Nanobody edits against sporulation protein YabP

The target was sporulation protein YabP from the Terrabacteria group: MDNRLESVTLISEIKLNDRKKVSLSGLKKLVSFDPEEFVMDTNLGPLVLKGSNLEIVKLDIIDGNLQIKGKINSLVYLDGKDSKKDNGILAKLFK

The starting nanobody, numbered sequentially along its chain: QVQLQESGGGLVQAGGSLRLSCAASERTDDIYAFGWFRQGPGKEREFAAAIINSGDRTYYADSVKGRFTISRDNDKNTVYLQMNSLKPDDTAVYYCAAKEFATVYGGKQQPGKTYWGQGTQVTVSS

All structures and binding outcomes here were computed, and none was measured.

1. The verdict on T114F was a large predicted loss of binding. In the starting binder, Thr114 of CDR3 lay against the target's Phe94 and hydrogen-bonded to its backbone. The mutant could not be placed reliably on the target, perhaps because a bulky ring with no hydroxyl did not fit there. Thr114 stayed.

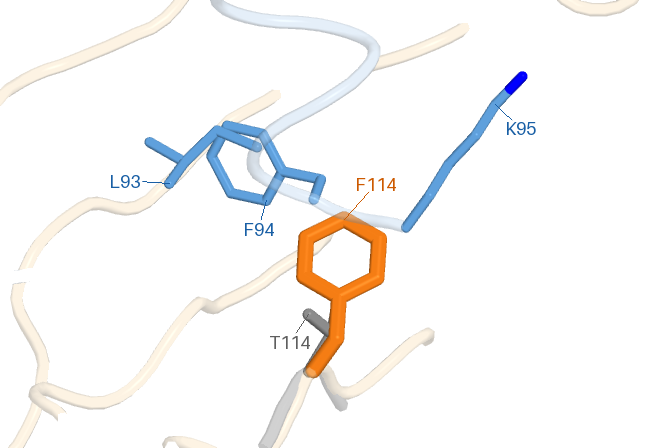
T114F overlaid on the earlier pose, with the old side chain gray, the new one orange and target Leu93, Phe94 and Lys95 blue. Throughout, dashed lines are the polar contacts of just the one model drawn; the discussion ignores those that don't recur across predictions.

2. With A33M, the binder ended up binding far better in the prediction. Ala33 in CDR1 had touched only the target's Phe94, whereas methionine also reached Leu90. Its long, flexible side chain probably filled space along this hydrophobic helix. This became the best design so far.

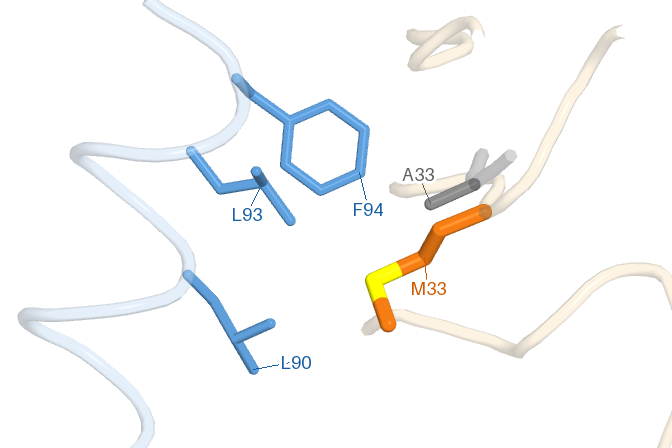
A33M with target Leu90, Leu93 and Phe94.

3. In the Q109L mutant, modelled binding was stronger than in the best design so far. Both side chains at this CDR3 position rested on the target's Phe33, but leucine plausibly suited the ring better than a polar amide did. Other contacts shifted too, with the binder's Arg57 gaining a salt bridge to target Asp79. The edit was carried forward.

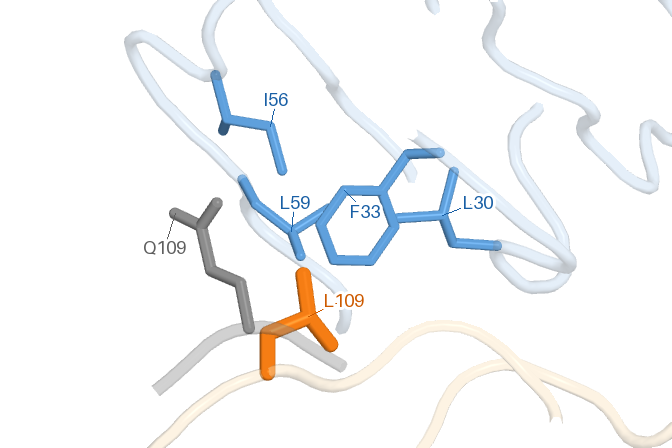
Q109L with target Leu30, Phe33, Ile56 and Leu59.

4. The predicted effect of P111V was weaker binding. Valine met the target's Phe33 just as proline had, but contacts were rearranged elsewhere and the salt bridge to target Asp79 disappeared. Proline may have held CDR3 in a useful shape, and it was retained.

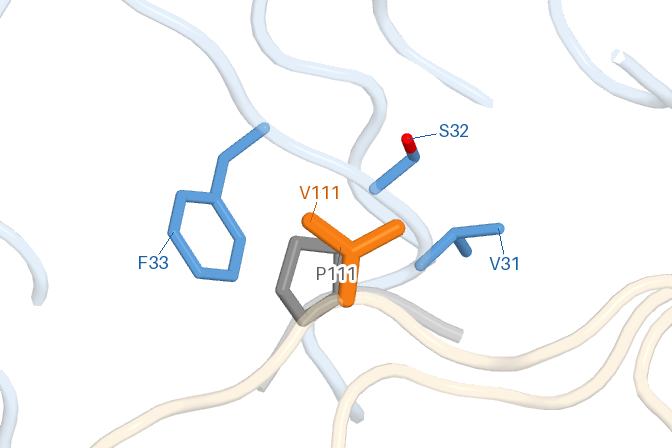
P111V with target Val31, Ser32 and Phe33.

5. Introduced together, Y32F and T114S were a computed improvement. In CDR1, Phe32 kept tyrosine's contacts with target Val31 and Asp41 and added Pro46 and Leu93, largely nonpolar surroundings. Ser114 preserved threonine's interactions with target Phe94, whose backbone gained a hydrogen bond from the binder's Trp116. This mutant alone could not apportion the credit, and both edits were kept.

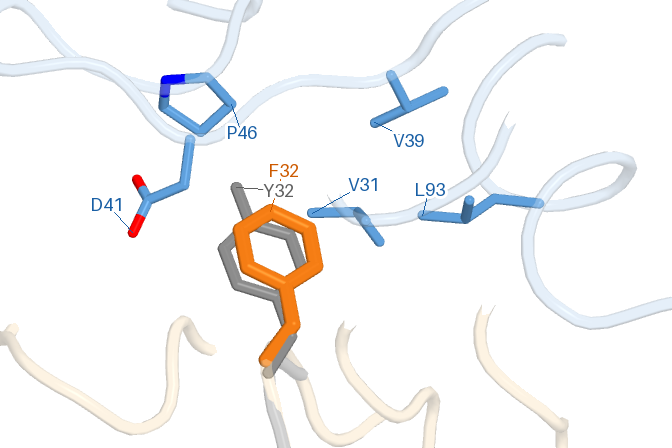
Y32F with target Val31, Asp41, Pro46 and Leu93.

6. The G35L mutant's predicted affinity decreased. Gly35 in CDR1 had hardly reached the target's Phe94, and leucine pressed against it. However, the binder's Met33 lost contact with that residue and Ser114 lost its hydrogen bond. The added bulk seemed to crowd a well-filled site, so glycine stayed.

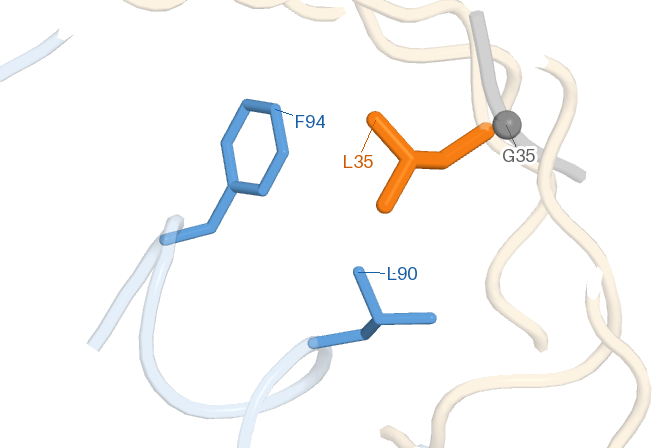
G35L with target Leu90 and Phe94.

7. For A98T, the computed verdict was neutral. This CDR3 position only grazed the target's Phe94 as either alanine or threonine, so the new hydroxyl apparently had little to offer the interface. The edit was not kept.

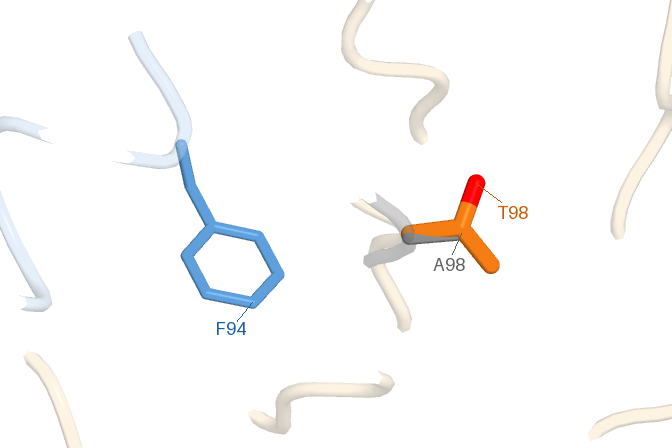
A98T with target Phe94.

8. As for A98I, the binder was predicted to bind about as well as before. Even this larger, hydrophobic side chain remained at the fringe of the target's Phe94, suggesting that the position was poorly placed to reach it. Ala98 remained.

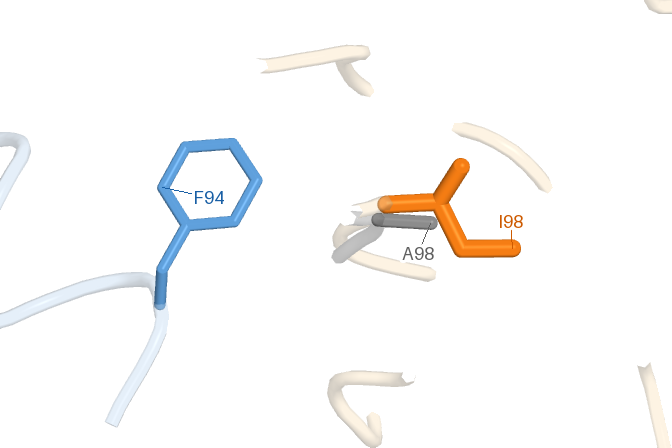
A98I with target Phe94.

9. In the I52F mutant, the modelled association with the target was weaker. Isoleucine and phenylalanine in this CDR2 position both leaned on the target's Pro46. The contacts did not explain the decline, though the larger ring may have fitted less comfortably. Ile52 was retained.

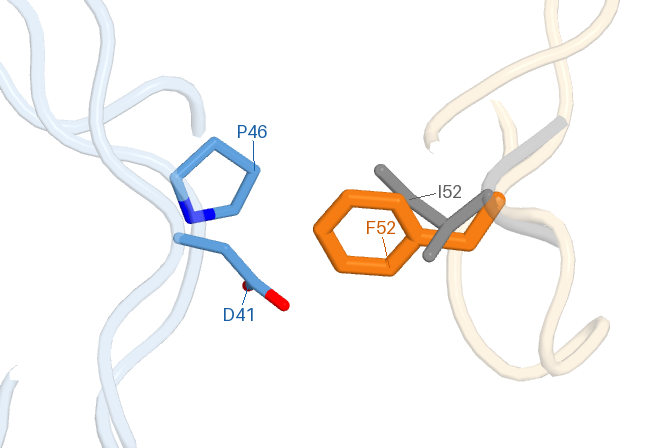
I52F with target Asp41 and Pro46.

10. L109W was expected to make binding neither stronger nor weaker. Tryptophan kept leucine's contact with the target's Phe33 and extended to Ile56, Leu59 and Ile61. Covering more hydrophobic surface brought no clear gain, so leucine seemed sufficient and stayed.

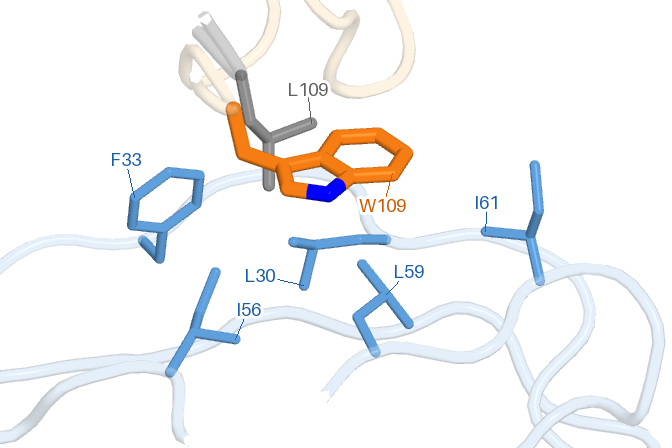
L109W with target Leu30, Phe33, Ile56, Leu59 and Ile61.

11. Introduced into this binder, Y59H was a predicted setback. Tyr59 in CDR2 had hydrogen-bonded to the backbone of target Leu78 while lying against Leu78, Gly80 and Leu90. Histidine touched only Asp86 and Leu90, and was probably too short to bridge the target's loop and helix. The edit was dropped.

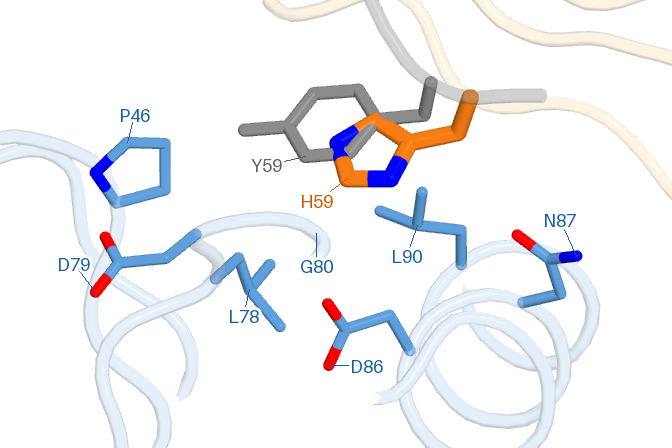
Y59H with target Leu78, Gly80, Asp86 and Leu90.

12. The E100M mutant's computed affinity was maintained. Neither glutamate nor methionine at this CDR3 position came more than marginally near the target's Val31, which probably explained why removing the charge mattered so little. Glu100 stayed.

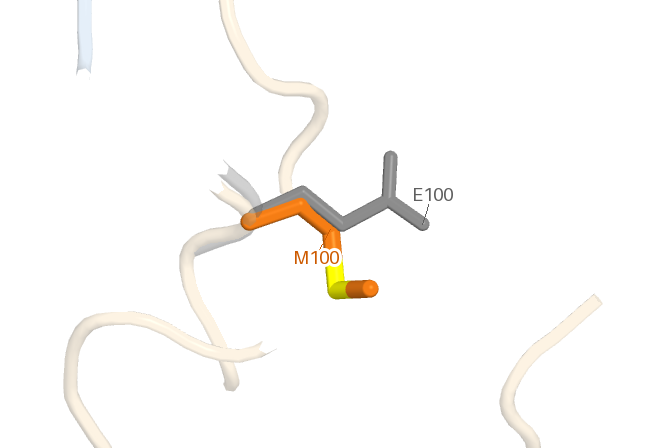
E100M, with no target residue close enough to be drawn.

13. For F32L with Y59T, the predicted verdict was strongly destabilizing for binding, and no dependable complex emerged. The edits removed the CDR1 ring that met target Val31, Asp41, Pro46 and Leu93, and the CDR2 ring that spanned Leu78 to Leu90. Smaller side chains may have left both patches unsupported, but their effects could not be separated. Neither was kept.

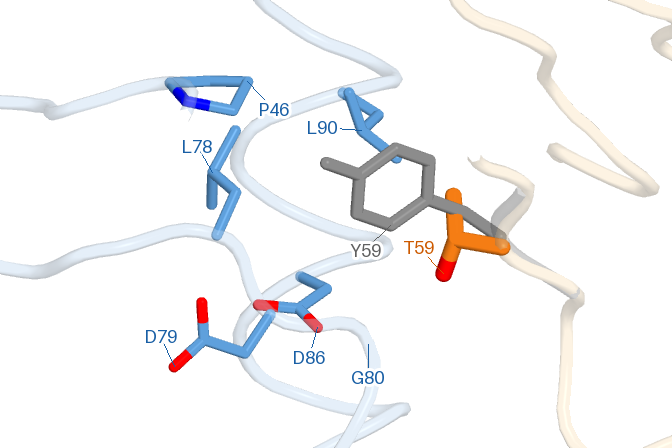
Y59T overlaid on the earlier pose, with target Leu78, Gly80 and Leu90.

14. With the reversion S114T, modelled binding ended up about the same. Threonine made serine's contacts with the target's Phe94, although the binder's Trp116 lost its hydrogen bond. Either small hydroxyl residue therefore served, which pointed to Y32F as the main source of the fifth mutant's gain. Ser114 remained.

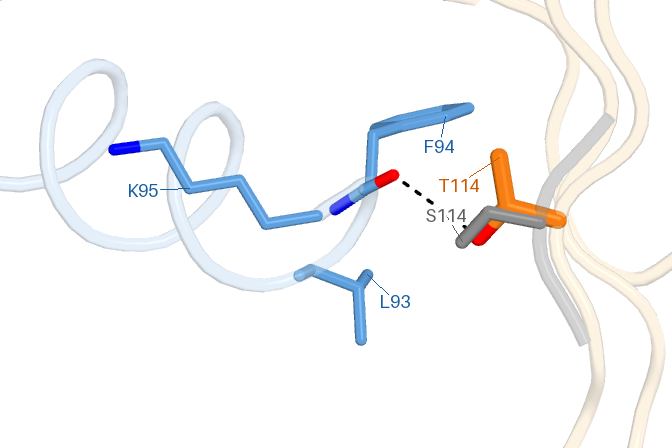
S114T with target Leu93, Phe94 and Lys95.

15. In the mutant combining R57V and A102M, predicted binding was weaker. Valine in CDR2 could not keep arginine's salt bridge to target Asp79. In CDR3, Met102 added contacts with target Ser32 and Phe33, but it and the binder's Gly112 both lost their backbone hydrogen bonds to Val31. Either loss could have been responsible, and both edits were discarded.

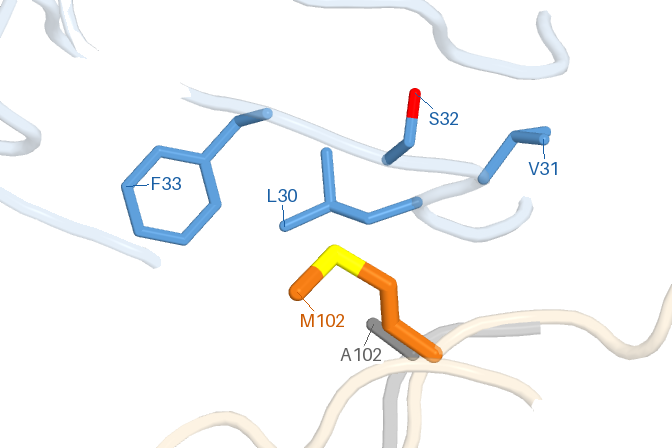
A102M with target Leu30, Val31, Ser32 and Phe33.

16. The computed effect of Y59N was to weaken binding. Asparagine still touched the target's Gly80 and Leu90 and formed a hydrogen bond to Asn87, but it let go of Leu78, and the salt bridge to Asp79 vanished. As with histidine, a shorter polar residue seemed unable to replace tyrosine, which stayed.

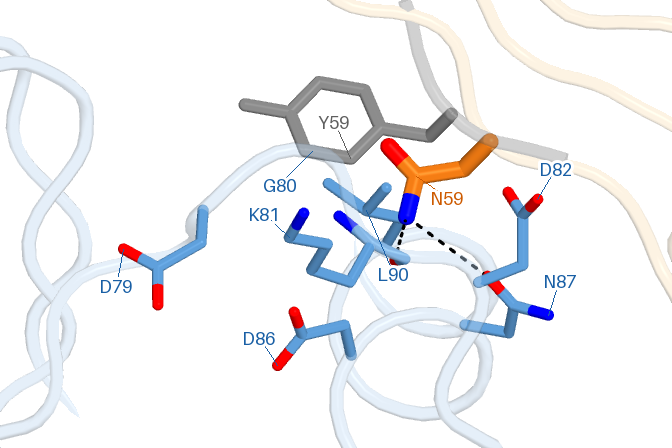
Y59N with target Asp79, Gly80, Asn87 and Leu90.

17. Introduced together into CDR3, F101K and A102G were a major predicted setback. Phe101 had covered target Lys29, Val31 and Asp41, whereas lysine met only Lys29, a like charge. Gly102 lost alanine's packing on target Leu30 and Val31 and the backbone hydrogen bond to Val31. Together they probably loosened the loop's hold on this strand, and neither was kept.

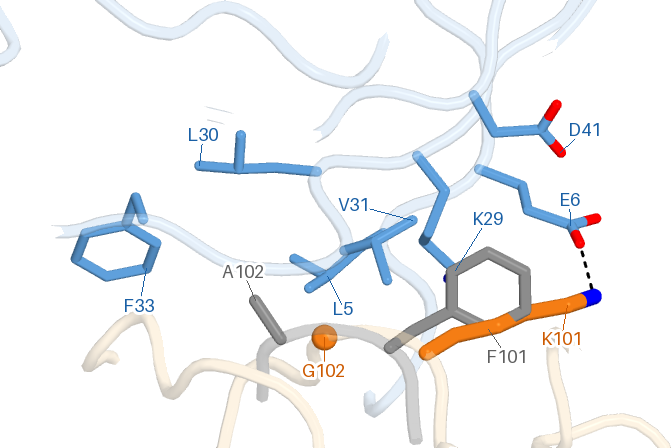
F101K and A102G with target Lys29, Leu30, Val31 and Asp41.

18. The Q110L mutant's predicted affinity was essentially unchanged. Unlike its CDR3 neighbor at 109, this position only skimmed the target's Phe33 with either side chain, so leucine apparently had little to pack against. Gln110 stayed.

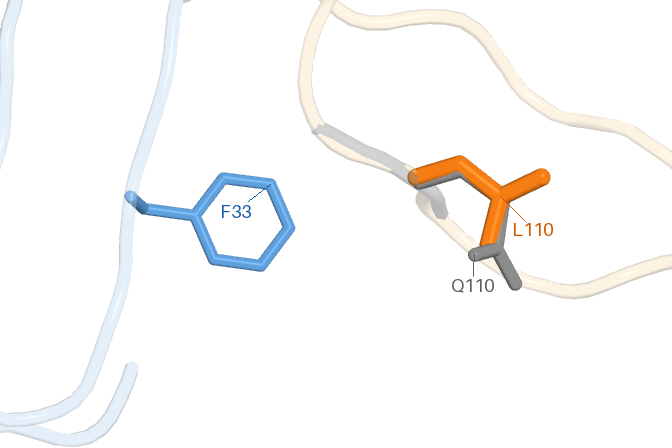
Q110L with target Phe33.

19. For F34Y with Y59N, the computed verdict was destabilizing for binding. Position 34 in CDR1 had little contact with the target's Phe94 before or after. Asn59 again gave up target Leu78 for Asn87, and the salt bridge to Asp79 was lost. Y59N alone had already fared worse, so it could account for the result. Both edits were dropped.

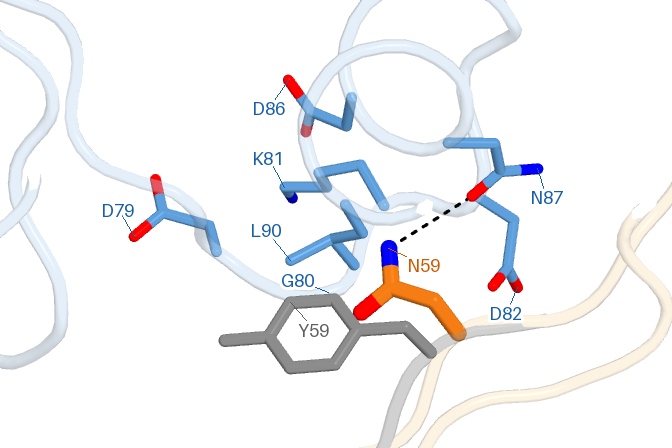
Y59N with target Asp79, Gly80, Asn87 and Leu90.

The best design overall was the fifth mutant, carrying Y32F, A33M, Q109L and T114S. It had a confidently modelled interface and was predicted to bind far better than the start.

Its sequence was: QVQLQESGGGLVQAGGSLRLSCAASERTDDIFMFGWFRQGPGKEREFAAAIINSGDRTYYADSVKGRFTISRDNDKNTVYLQMNSLKPDDTAVYYCAAKEFATVYGGKLQPGKSYWGQGTQVTVSS

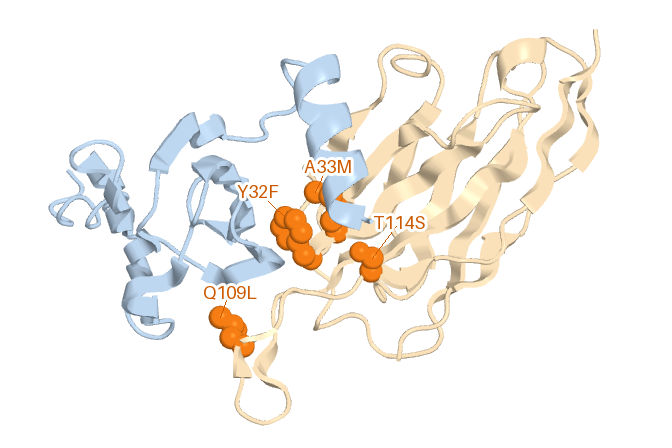
The final complex, with the target pale blue, the binder pale orange and the side chains that differ from the start as orange spheres.

What the predictions favored against YabP was a close hydrophobic fit around Leu90, Leu93 and Phe94 of its helix. The binder supplied this through Phe32 and Met33, alongside framework Phe37, Phe47 and Trp116, with a small hydroxyl residue at 114 bonding to the backbone of target Phe94.

Along the target's strand from Lys29 to Phe33, they favored the binder's Phe101, Ala102 for backbone pairing, a hydrophobic residue at 109 and proline at 111. At the target's Leu78 to Gly80 loop, tyrosine at binder position 59 outperformed the shorter residues tried, and Arg57 offered a charge partner for Asp79.

The edits to avoid were added bulk at binder positions 35, 52 and 114, shorter side chains at 59, and those that disrupted backbone bonding to target Val31. Hydrophobic replacements at the peripheral binder positions 98, 100 and 110 brought no predicted benefit.